The starting nanobody sat against two helices and a short strand of MtrA, a DNA-binding response regulator from Micrococcaceae. Its CDR2 loop met one helix, while CDR3 paired backbone to backbone with the strand and reached across to the other. Every structure and effect on binding here came from a model's predictions, with nothing tested in the laboratory.

Target sequence: MEQRVCLVVEDNADIRGLITVVLTRAGFDVRAVSTGAEGIAAAADPAVSLITLDLGLPDMDGHVVARAIRALSTAPLLFLSARSDSDDVLAGMASGAAAYLTKPFRPRELQELAEELCAVNVSQATHISS

Starting nanobody: QVQLVESGGGSVQAGGSLRLSCAASGKTDSIKTMGWFRQAPGKEREGVAALIVIFGRAYYADSVKGRFTVSLDNAKNTVYLQMNSLKPEDTALYYCAASTYIIGLGTLKGTAAYWGQGTQVTVSA

The predicted pose of the binder on its target:
Amino acid sequence: MEQRVCLVVEDNADIRGLITVVLTRAGFDVRAVSTGAEGIAAAADPAVSLITLDLGLPDMDGHVVARAIRALSTAPLLFLSARSDSDDVLAGMASGAAAYLTKPFRPRELQELAEELCAVNVSQATHISS
Amino acid sequence: QVQLVESGGGSVQAGGSLRLSCAASGKTDSIKTMGWFRQAPGKEREGVAALIVIFGRAYYADSVKGRFTVSLDNAKNTVYLQMNSLKPEDTALYYCAASTYIIGLGTLKGTAAYWGQGTQVTVSA
């Protein structure tokens, strides 16, 4: 049956692992990559229904990655960043971000936002249909 | 835990101005985005403008850019929508909405945590 696929683009292994655990528990099938180039390539898969994008990538400007992904996918794009610069957040919205989450974040914040962005009640989905 | 109350609606002739207010009360320290939506009769609710509270910065629908301005009074937990150069097609019920996340204007339509009851704006030719 159709599974909600989340593409996670995050170079920090600890944070990538945390996001993977949180979203897997929320009922997502998680595909995690560590570079912007890998993120762009994976975003072309129409099964991807949510993308989390860390702006602090080793290979590419995160906003360049976001624009490239937006050309390939309509999946909601959630930005993760350690920075709370207003120009950076607004540039993210212009690059097609549906939402912006600053690090550090609580696991529940990520879970709830991911559920809201996918228009699916995860407590009902994990309780009823997972 | 958050209540939103809109005010400032009314009737105005085309080319006129109105200022809407949305006062937030309750546990407002968790609000990160406040926005304005509108719904004309027989139409879907559409996003008008959103403001990211921590930055005091706003994002606008193309149809209102240059005519509408959102501002925030943090001391009063009140967001304003200044509507200038009003057109008959701006006639709608205007809703305030708030979210505990930093989310975009289109996302507020589907994921806002709190809604006001709306205030009517009528623009006559």
């Amino acid at each position: 049956m159709e599974q909600r696929v989340c593409l996670v683009v995050e170079d920090n292994a600890d944070i990538r692992g945390l996001i993977t655990v949180v979203l897997t528990r929320a009922g997502f099938d998680v595909r995690a990559v560590s570079t912007g180039a890998e993120g762009i390539a994976a975003a072309a898969d129409p099964a991807v229904s949510l993308i989390t994008l860390d702006l602090g990538l080793p290979d590419m400007d995160g906003h360049v990655v976001a624009r490239a992904i937006r050309a390939l996918s309509t999946a909601p794009l959630l930005f993760l960043s350690a920075r709370s610069d207003s120009d950076d957040v607004l540039a993210g919205m212009a690059s097609g971000a549906a939402a912006y989450l600053t690090k550090p974040f609580r696991p529940r914040e990520l879970q709830e936002l991911a559920e809201e962005l996918c228009a699916v009640n995860v407590s009902q989905a994990t309780h009823i249909s997972s | 835990q958050v209540q939103l109350v809109e005010s400032g609606g009314g009737s105005v002739q085309a080319g006129g101005s109105l200022r809407l207010s949305c006062a937030a009360s309750g546990k407002t320290d968790s609000i990160k985005t406040m926005g304005w939506f509108r719904q004309a009769p027989g139409k879907e609710r559409e996003g008008v403008a959103a403001l990211i509270v921590i930055f005091g910065r706003a994002y606008y629908a193309d149809s209102v850019k240059g005519r509408f301005t959102v501002s925030l009074d943090n001391a009063k937990n009140t967001v304003y929508l200044q509507m200038n150069s009003l057109k008959p097609e701006d006639t709608a019920l205007y809703y305030c909405a708030a979210s505990t996340y930093i989310i975009g204007l289109g996302t507020l339509k589907g994921t806002a945590a709190y809604w006001g009851q709306g205030t009517q704006v009528t623009v006559s030719a």

Numbering runs sequentially along each chain, without an antibody scheme. Substitutions were always in the nanobody, and each mutant was built on and compared with the best design so far, the incumbent.

We began in CDR3 with Gly110Ser+Thr111Ala. Gly110 had no lasting contact, and Thr111 rested against the target's Glu116. The pair was computed to be neutral, so the incumbent stayed. Alanine kept that contact, while serine only grazed the target's Glu116 and Val120, apparently adding little.

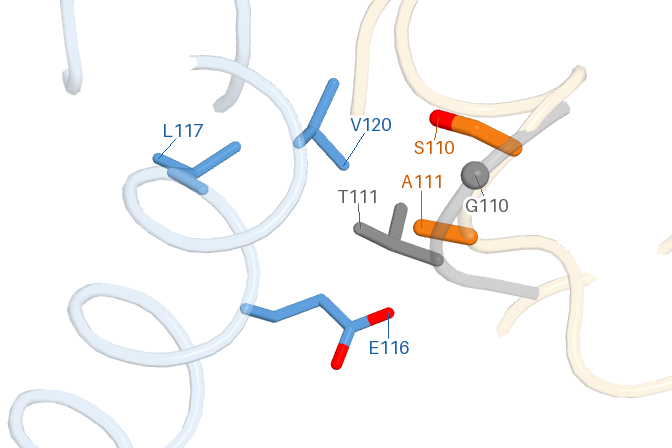
Gly110Ser+Thr111Ala beside target Glu116, Leu117 and Val120, with old side chains gray, new ones orange and target residues blue. In every panel, a dashed line is a polar contact in that particular model; the description keeps to bonds found in a majority of the models.

Arg57Tyr+Thr111Ile changed that threonine and a CDR2 arginine that hydrogen-bonded to the target's Ser86, formed a salt bridge with Asp87 and lay against Leu90. This was computed to be unfavorable. The model could not place the mutant reliably, leaving the cause open.

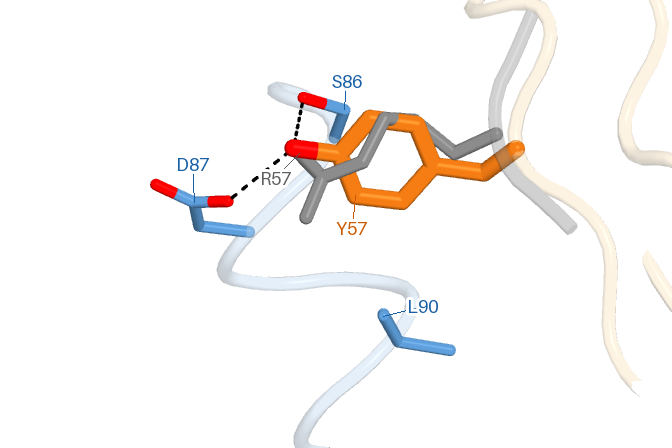
Arg57Tyr near target Ser86, Asp87 and Leu90.

Next came Ile52Thr+Gly110Ser, replacing the same glycine and a CDR2 isoleucine that brushed the target's Val89 and Leu90. The computed effect was strongly unfavorable. No dependable binding mode emerged, though a smaller, polar residue may have suited those greasy neighbors poorly.

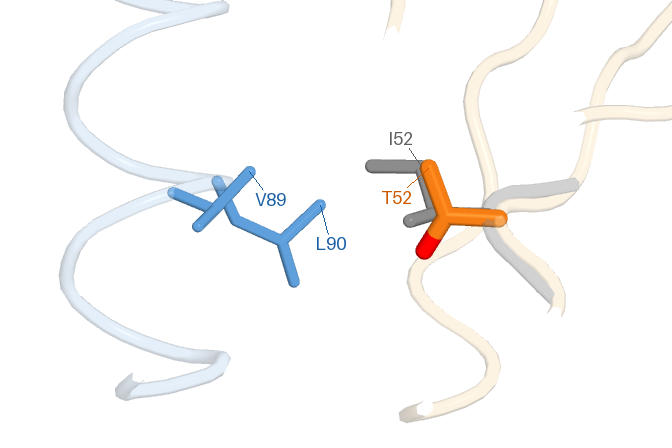
Ile52Thr, overlaid on the incumbent's pose, near target Val89 and Leu90.

In Phe55Pro+Arg57Tyr+Gly106Glu, the CDR2 phenylalanine had covered the target's Ser84, Asp85, Ser86 and Val89, Arg57 had held its salt bridge, and Gly106 in CDR3 had no regular partner. The trio was computed to be unfavorable. Its placement was too uncertain for contacts to explain why.

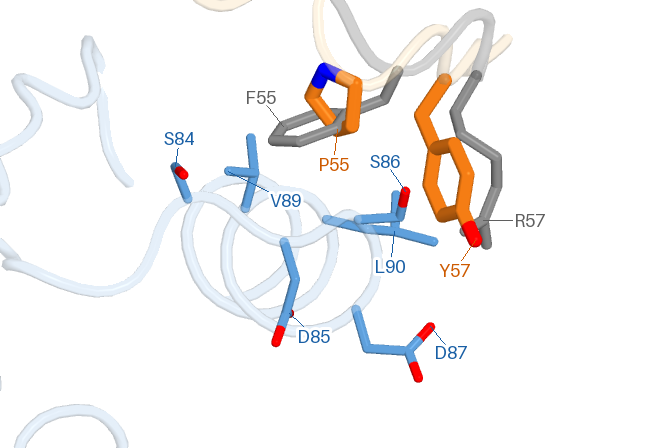
Phe55Pro and Arg57Tyr with target Ser84 to Asp87, Val89 and Leu90.

Phe55Leu+Ile102Trp+Ile103Trp altered that phenylalanine and two CDR3 isoleucines. Ile102 lay against the target's Tyr100 and paired with its backbone, while Ile103 rested on Ala99. The result was computed to be highly unfavorable. The pose was unresolved, but two tryptophans may have been too bulky for a closely paired strand.

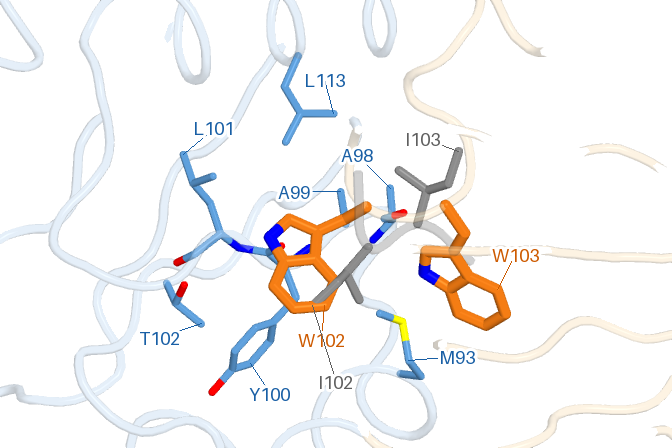
Ile102Trp and Ile103Trp, overlaid on the incumbent's pose, near target Met93, Ala99 and Tyr100.

Ile52Met+Ile102Tyr+Thr111Ala replaced residues touching, respectively, the target's Val89 and Leu90, its Tyr100 and its Glu116. This too was computed to be very unfavorable. Without a trustworthy pose, I can only suggest that a large ring at binder position 102 crowded the strand.

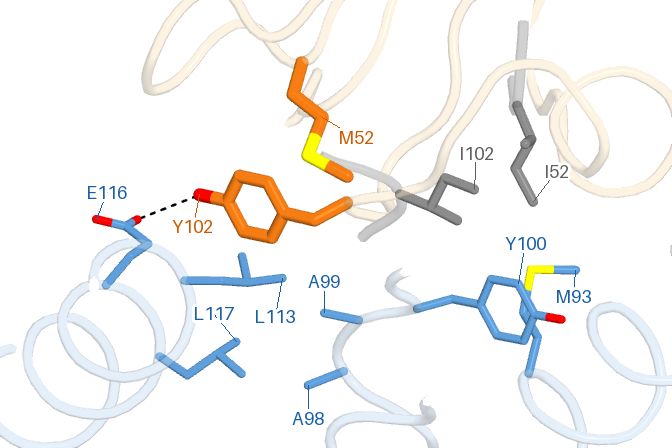
Ile102Tyr and Ile52Met with target residues including Met93, Tyr100 and Leu113.

Thr100Arg+Gly104Asn+Gly106Glu lay wholly in CDR3. The binder's Thr100 and Gly106 had no stable contacts, and Gly104 shared a backbone hydrogen bond with the target's Ala98. The combination was computed to be favorable and became the incumbent. Arg100 formed a salt bridge with the target's Glu112. Asn104 kept the backbone bond, leaned on Ala98 and added a hydrogen bond to the backbone of Ala97, while Glu106 found no partner. Either new anchor could have helped.

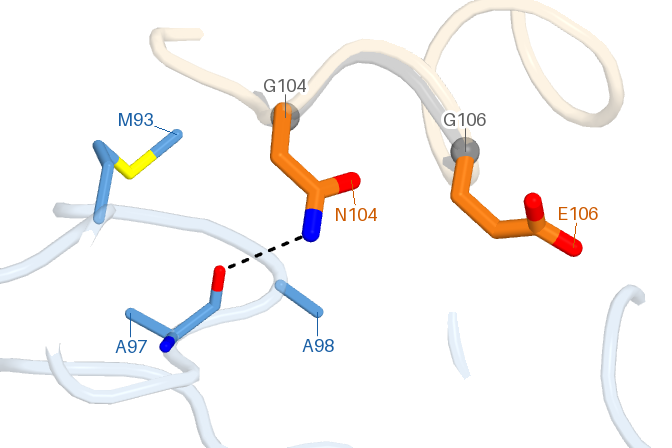
Gly104Asn and Gly106Glu near target Met93, Ala97 and Ala98.

On that background came Phe55Pro+Arg57Tyr+Thr111Ala. Phe55 still covered the target's Ser84 to Ser86 and Val89, Arg57 engaged Ser86, Asp87 and Leu90, and Thr111 touched Glu116. Computed to be favorable, all three were carried forward. The pose shifted, setting Pro55 against the target's Ser86, Val89 and Leu90, and Tyr57 against Leu90 and Ala94. Ala111's backbone hydrogen-bonded to Glu116, Ile52 reached Met93 and Ile102 reached Val89, though Asn104 lost its bond to Ala97. Broader hydrophobic contact seemingly outweighed the lost Asp87 salt bridge. The same CDR2 pair had appeared in a losing mutant, so its value probably depended on the rest of the sequence.

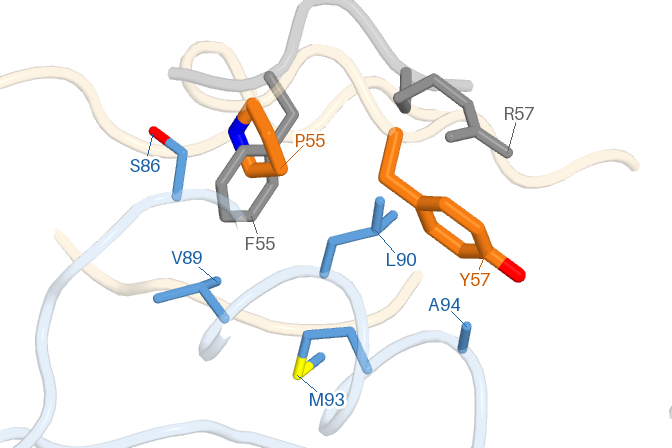
Phe55Pro and Arg57Tyr, with the old binder overlaid on the new pose, near target Ser86, Val89, Leu90, Met93 and Ala94.

Tyr59Asn+Asn104Ser changed a CDR2 tyrosine that skimmed the target's Met93 and Ala97, along with the asparagine on Ala98. The pair was computed to be unfavorable. Ser104 preserved the Ala98 contacts and Tyr57 picked up Met93, but Asn59 fell out of touch. The ring's light cover may have mattered, although the contacts offered little explanation.

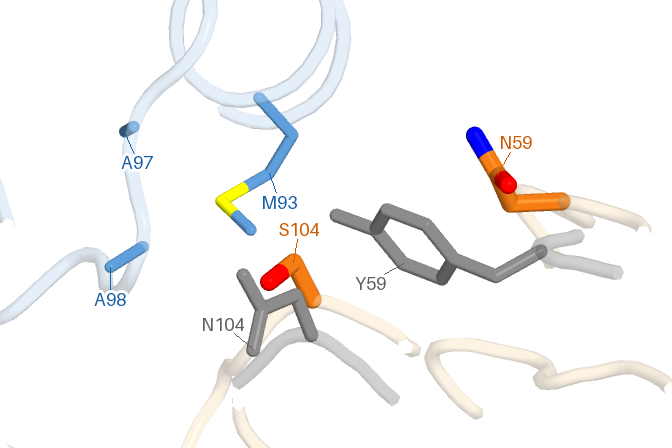
Asn104Ser and Tyr59Asn near target Met93, Ala97 and Ala98.

Pro55Lys+Tyr101Val+Thr107Leu spanned both helices. Pro55 sat on the target's Ser86, Val89 and Leu90; Tyr101 lay on Glu109 and Leu113 and hydrogen-bonded to Glu112; Thr107 touched Leu117. The computed outcome was sharply unfavorable. No reliable pose remained, but valine could supply neither tyrosine's reach nor its hydroxyl, and lysine may have brought charge to a largely nonpolar patch.

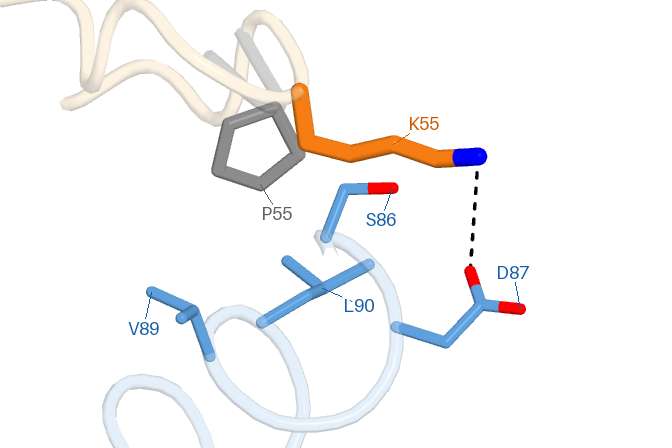
Pro55Lys near target Ser86, Asp87, Val89 and Leu90.

In Ile52Met+Tyr57Arg+Ile102Leu, Ile52 had touched the target's Met93, Tyr57 its Leu90 and Ala94, and Ile102 its Val89, Met93 and Tyr100. This was computed to be strongly unfavorable. The binder shifted, and both Met52 and Leu102 met Val89 without reaching Met93. Arg57 touched Leu90 but recovered no salt bridge. Tyr101 gained the target's Glu116, yet Pro55 lost Val89 and Leu90, suggesting that the hydrophobic cluster had loosened.

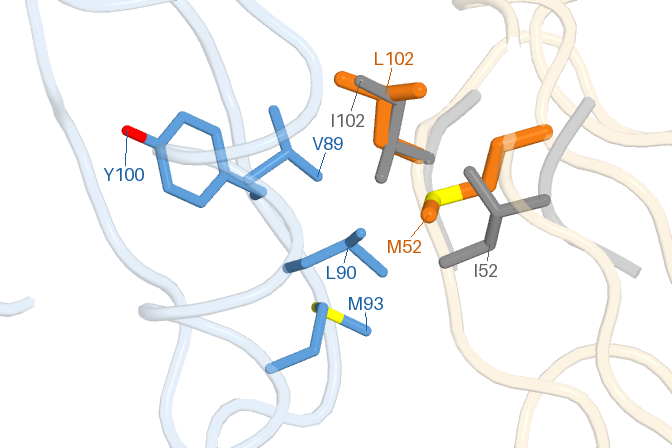
Ile102Leu and Ile52Met with target Val89, Leu90, Met93 and Tyr100.

Arg100Trp+Ile102Val replaced the arginine paired with the target's Glu112 and the isoleucine spanning Val89, Met93 and Tyr100. The change was computed to be unfavorable. Tryptophan made no lasting contact, and valine, one carbon shorter, held Met93 and Tyr100 but missed Val89. Either loss could have been responsible.

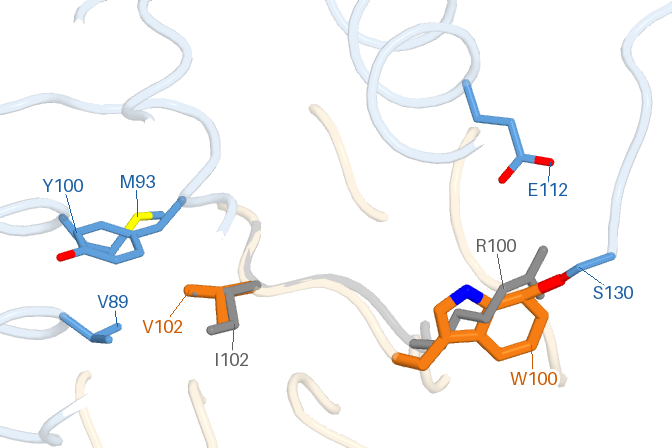
Ile102Val and Arg100Trp with target Val89, Met93, Tyr100 and Glu112.

Asn104Asp+Ala111Ser involved the binder residues lying against, and hydrogen-bonded to, the target's Ala98 and Glu116, respectively. These were computed to be unfavorable together. Asp104 retained its contacts, but Ser111 lost the backbone hydrogen bond, and Arg100's salt bridge disappeared. Extra negative charge near an acidic helix may have contributed.

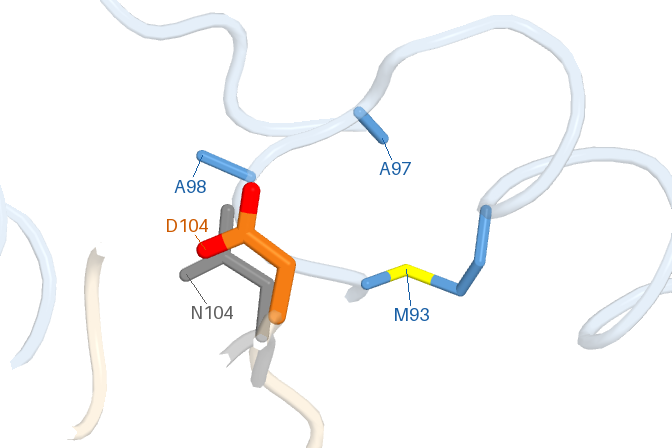
Asn104Asp near target Met93, Ala97 and Ala98.

With Ile103Val+Gly110Ser, the isoleucine had rested on the target's Ala99, and the glycine now just grazed Glu116. The pair was computed to be favorable and took over as incumbent. Val103 lightly touched the target's Met93, Ala98, Ala99 and Leu113, and Ser110 hydrogen-bonded to the backbone of Glu116. Serine had made no such bond in the first mutant, so the intervening shift may have brought it within reach, though valine could share the credit.

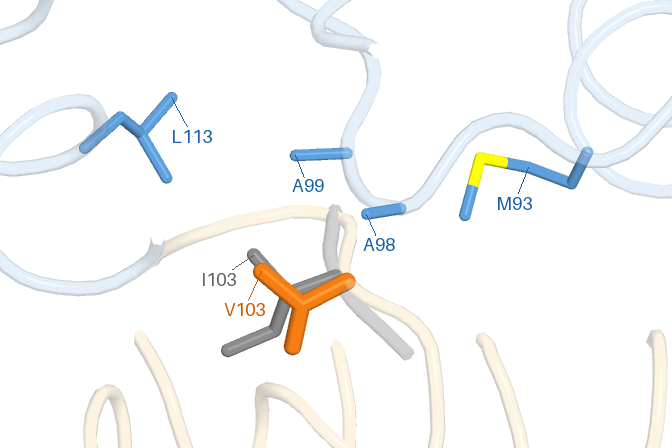
Ile103Val among target Met93, Ala98, Ala99 and Leu113.

Tyr59Ile+Asn104Met revisited the tyrosine at the edge of the target's Met93 and Ala97, and the asparagine on Ala98. The effect was computed to be heavily unfavorable. Met104 kept the Ala98 contacts and added Met93, while Ile59 lost touch. Removing the tyrosine had again accompanied a decline, but position 104 changed both times, and the contacts did not explain a drop this large.

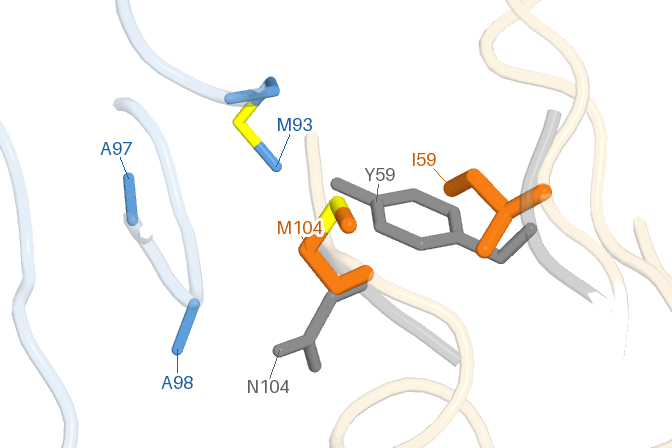
Asn104Met and Tyr59Ile near target Met93, Ala97 and Ala98.

Ile102Gln+Ala111Ile replaced the isoleucine on the target's Val89, Met93 and Tyr100, and the alanine against Glu116. It was computed to be markedly unfavorable. Gln102 kept Val89 and the backbone pairing but lost its packing against Met93 and Tyr100. Ile111 added the target's Leu113, while Ser110 lost its hydrogen bond. A polar amide probably suited the hydrophobic cluster poorly, and the bulkier isoleucine may have displaced its neighbor.

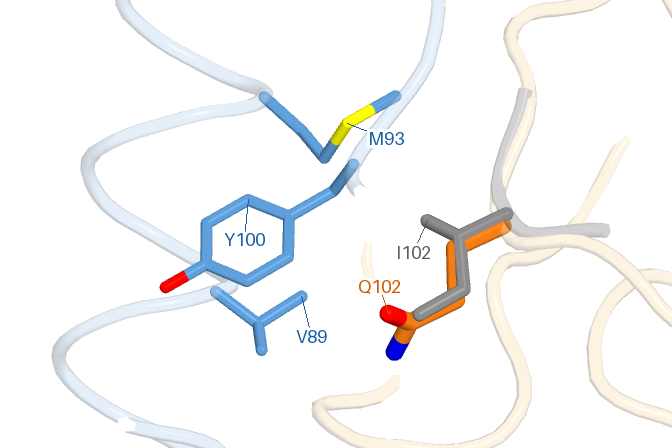
Ile102Gln with target Val89, Met93 and Tyr100.

The best design overall carried Phe55Pro+Arg57Tyr+Thr100Arg+Ile103Val+Gly104Asn+Gly106Glu+Gly110Ser+Thr111Ala. It was computed to be far more favorable than the start, with a confidently modelled interface.

Final nanobody: QVQLVESGGGSVQAGGSLRLSCAASGKTDSIKTMGWFRQAPGKEREGVAALIVIPGYAYYADSVKGRFTVSLDNAKNTVYLQMNSLKPEDTALYYCAASRYIVNLETLKSAAAYWGQGTQVTVSA

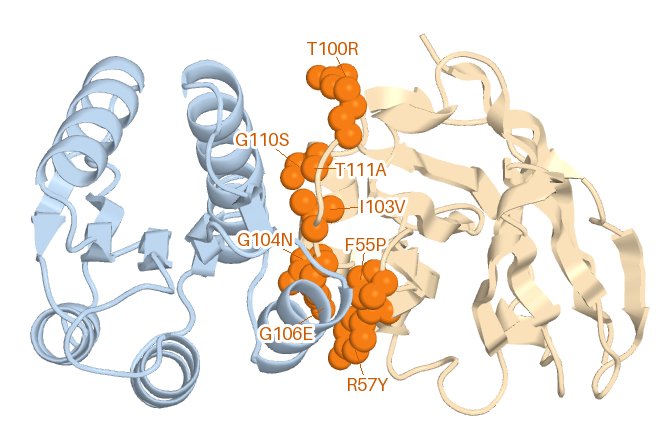
The whole final complex, with the target pale blue, the binder pale orange and side chains that differ from the start as orange spheres.

So what did this target want? The predictions favored hydrophobic cover over its Val89, Leu90 and Met93, supplied by the binder's Ile52, Pro55, Tyr57 and Ile102. They favored backbone pairing from binder positions 102 and 104 to the target's Tyr100 and Ala98, with isoleucine at 102, a compact valine at 103 and a neutral asparagine at 104. On the acidic helix, they favored the binder's Arg100 and Tyr101 engaging Glu112, Thr107 against Leu117 and Val120, and small residues, Ser110 and Ala111, beside Glu116.

The predictions argued against bulky aromatics at binder positions 102 and 103, a polar side chain at 102, bulk at 111, and giving up Arg100 or Tyr101. Every mutant that replaced Ile52, Tyr59 or Ile102 fared worse, although each carried other substitutions, so these preferences remained inferences from combinations.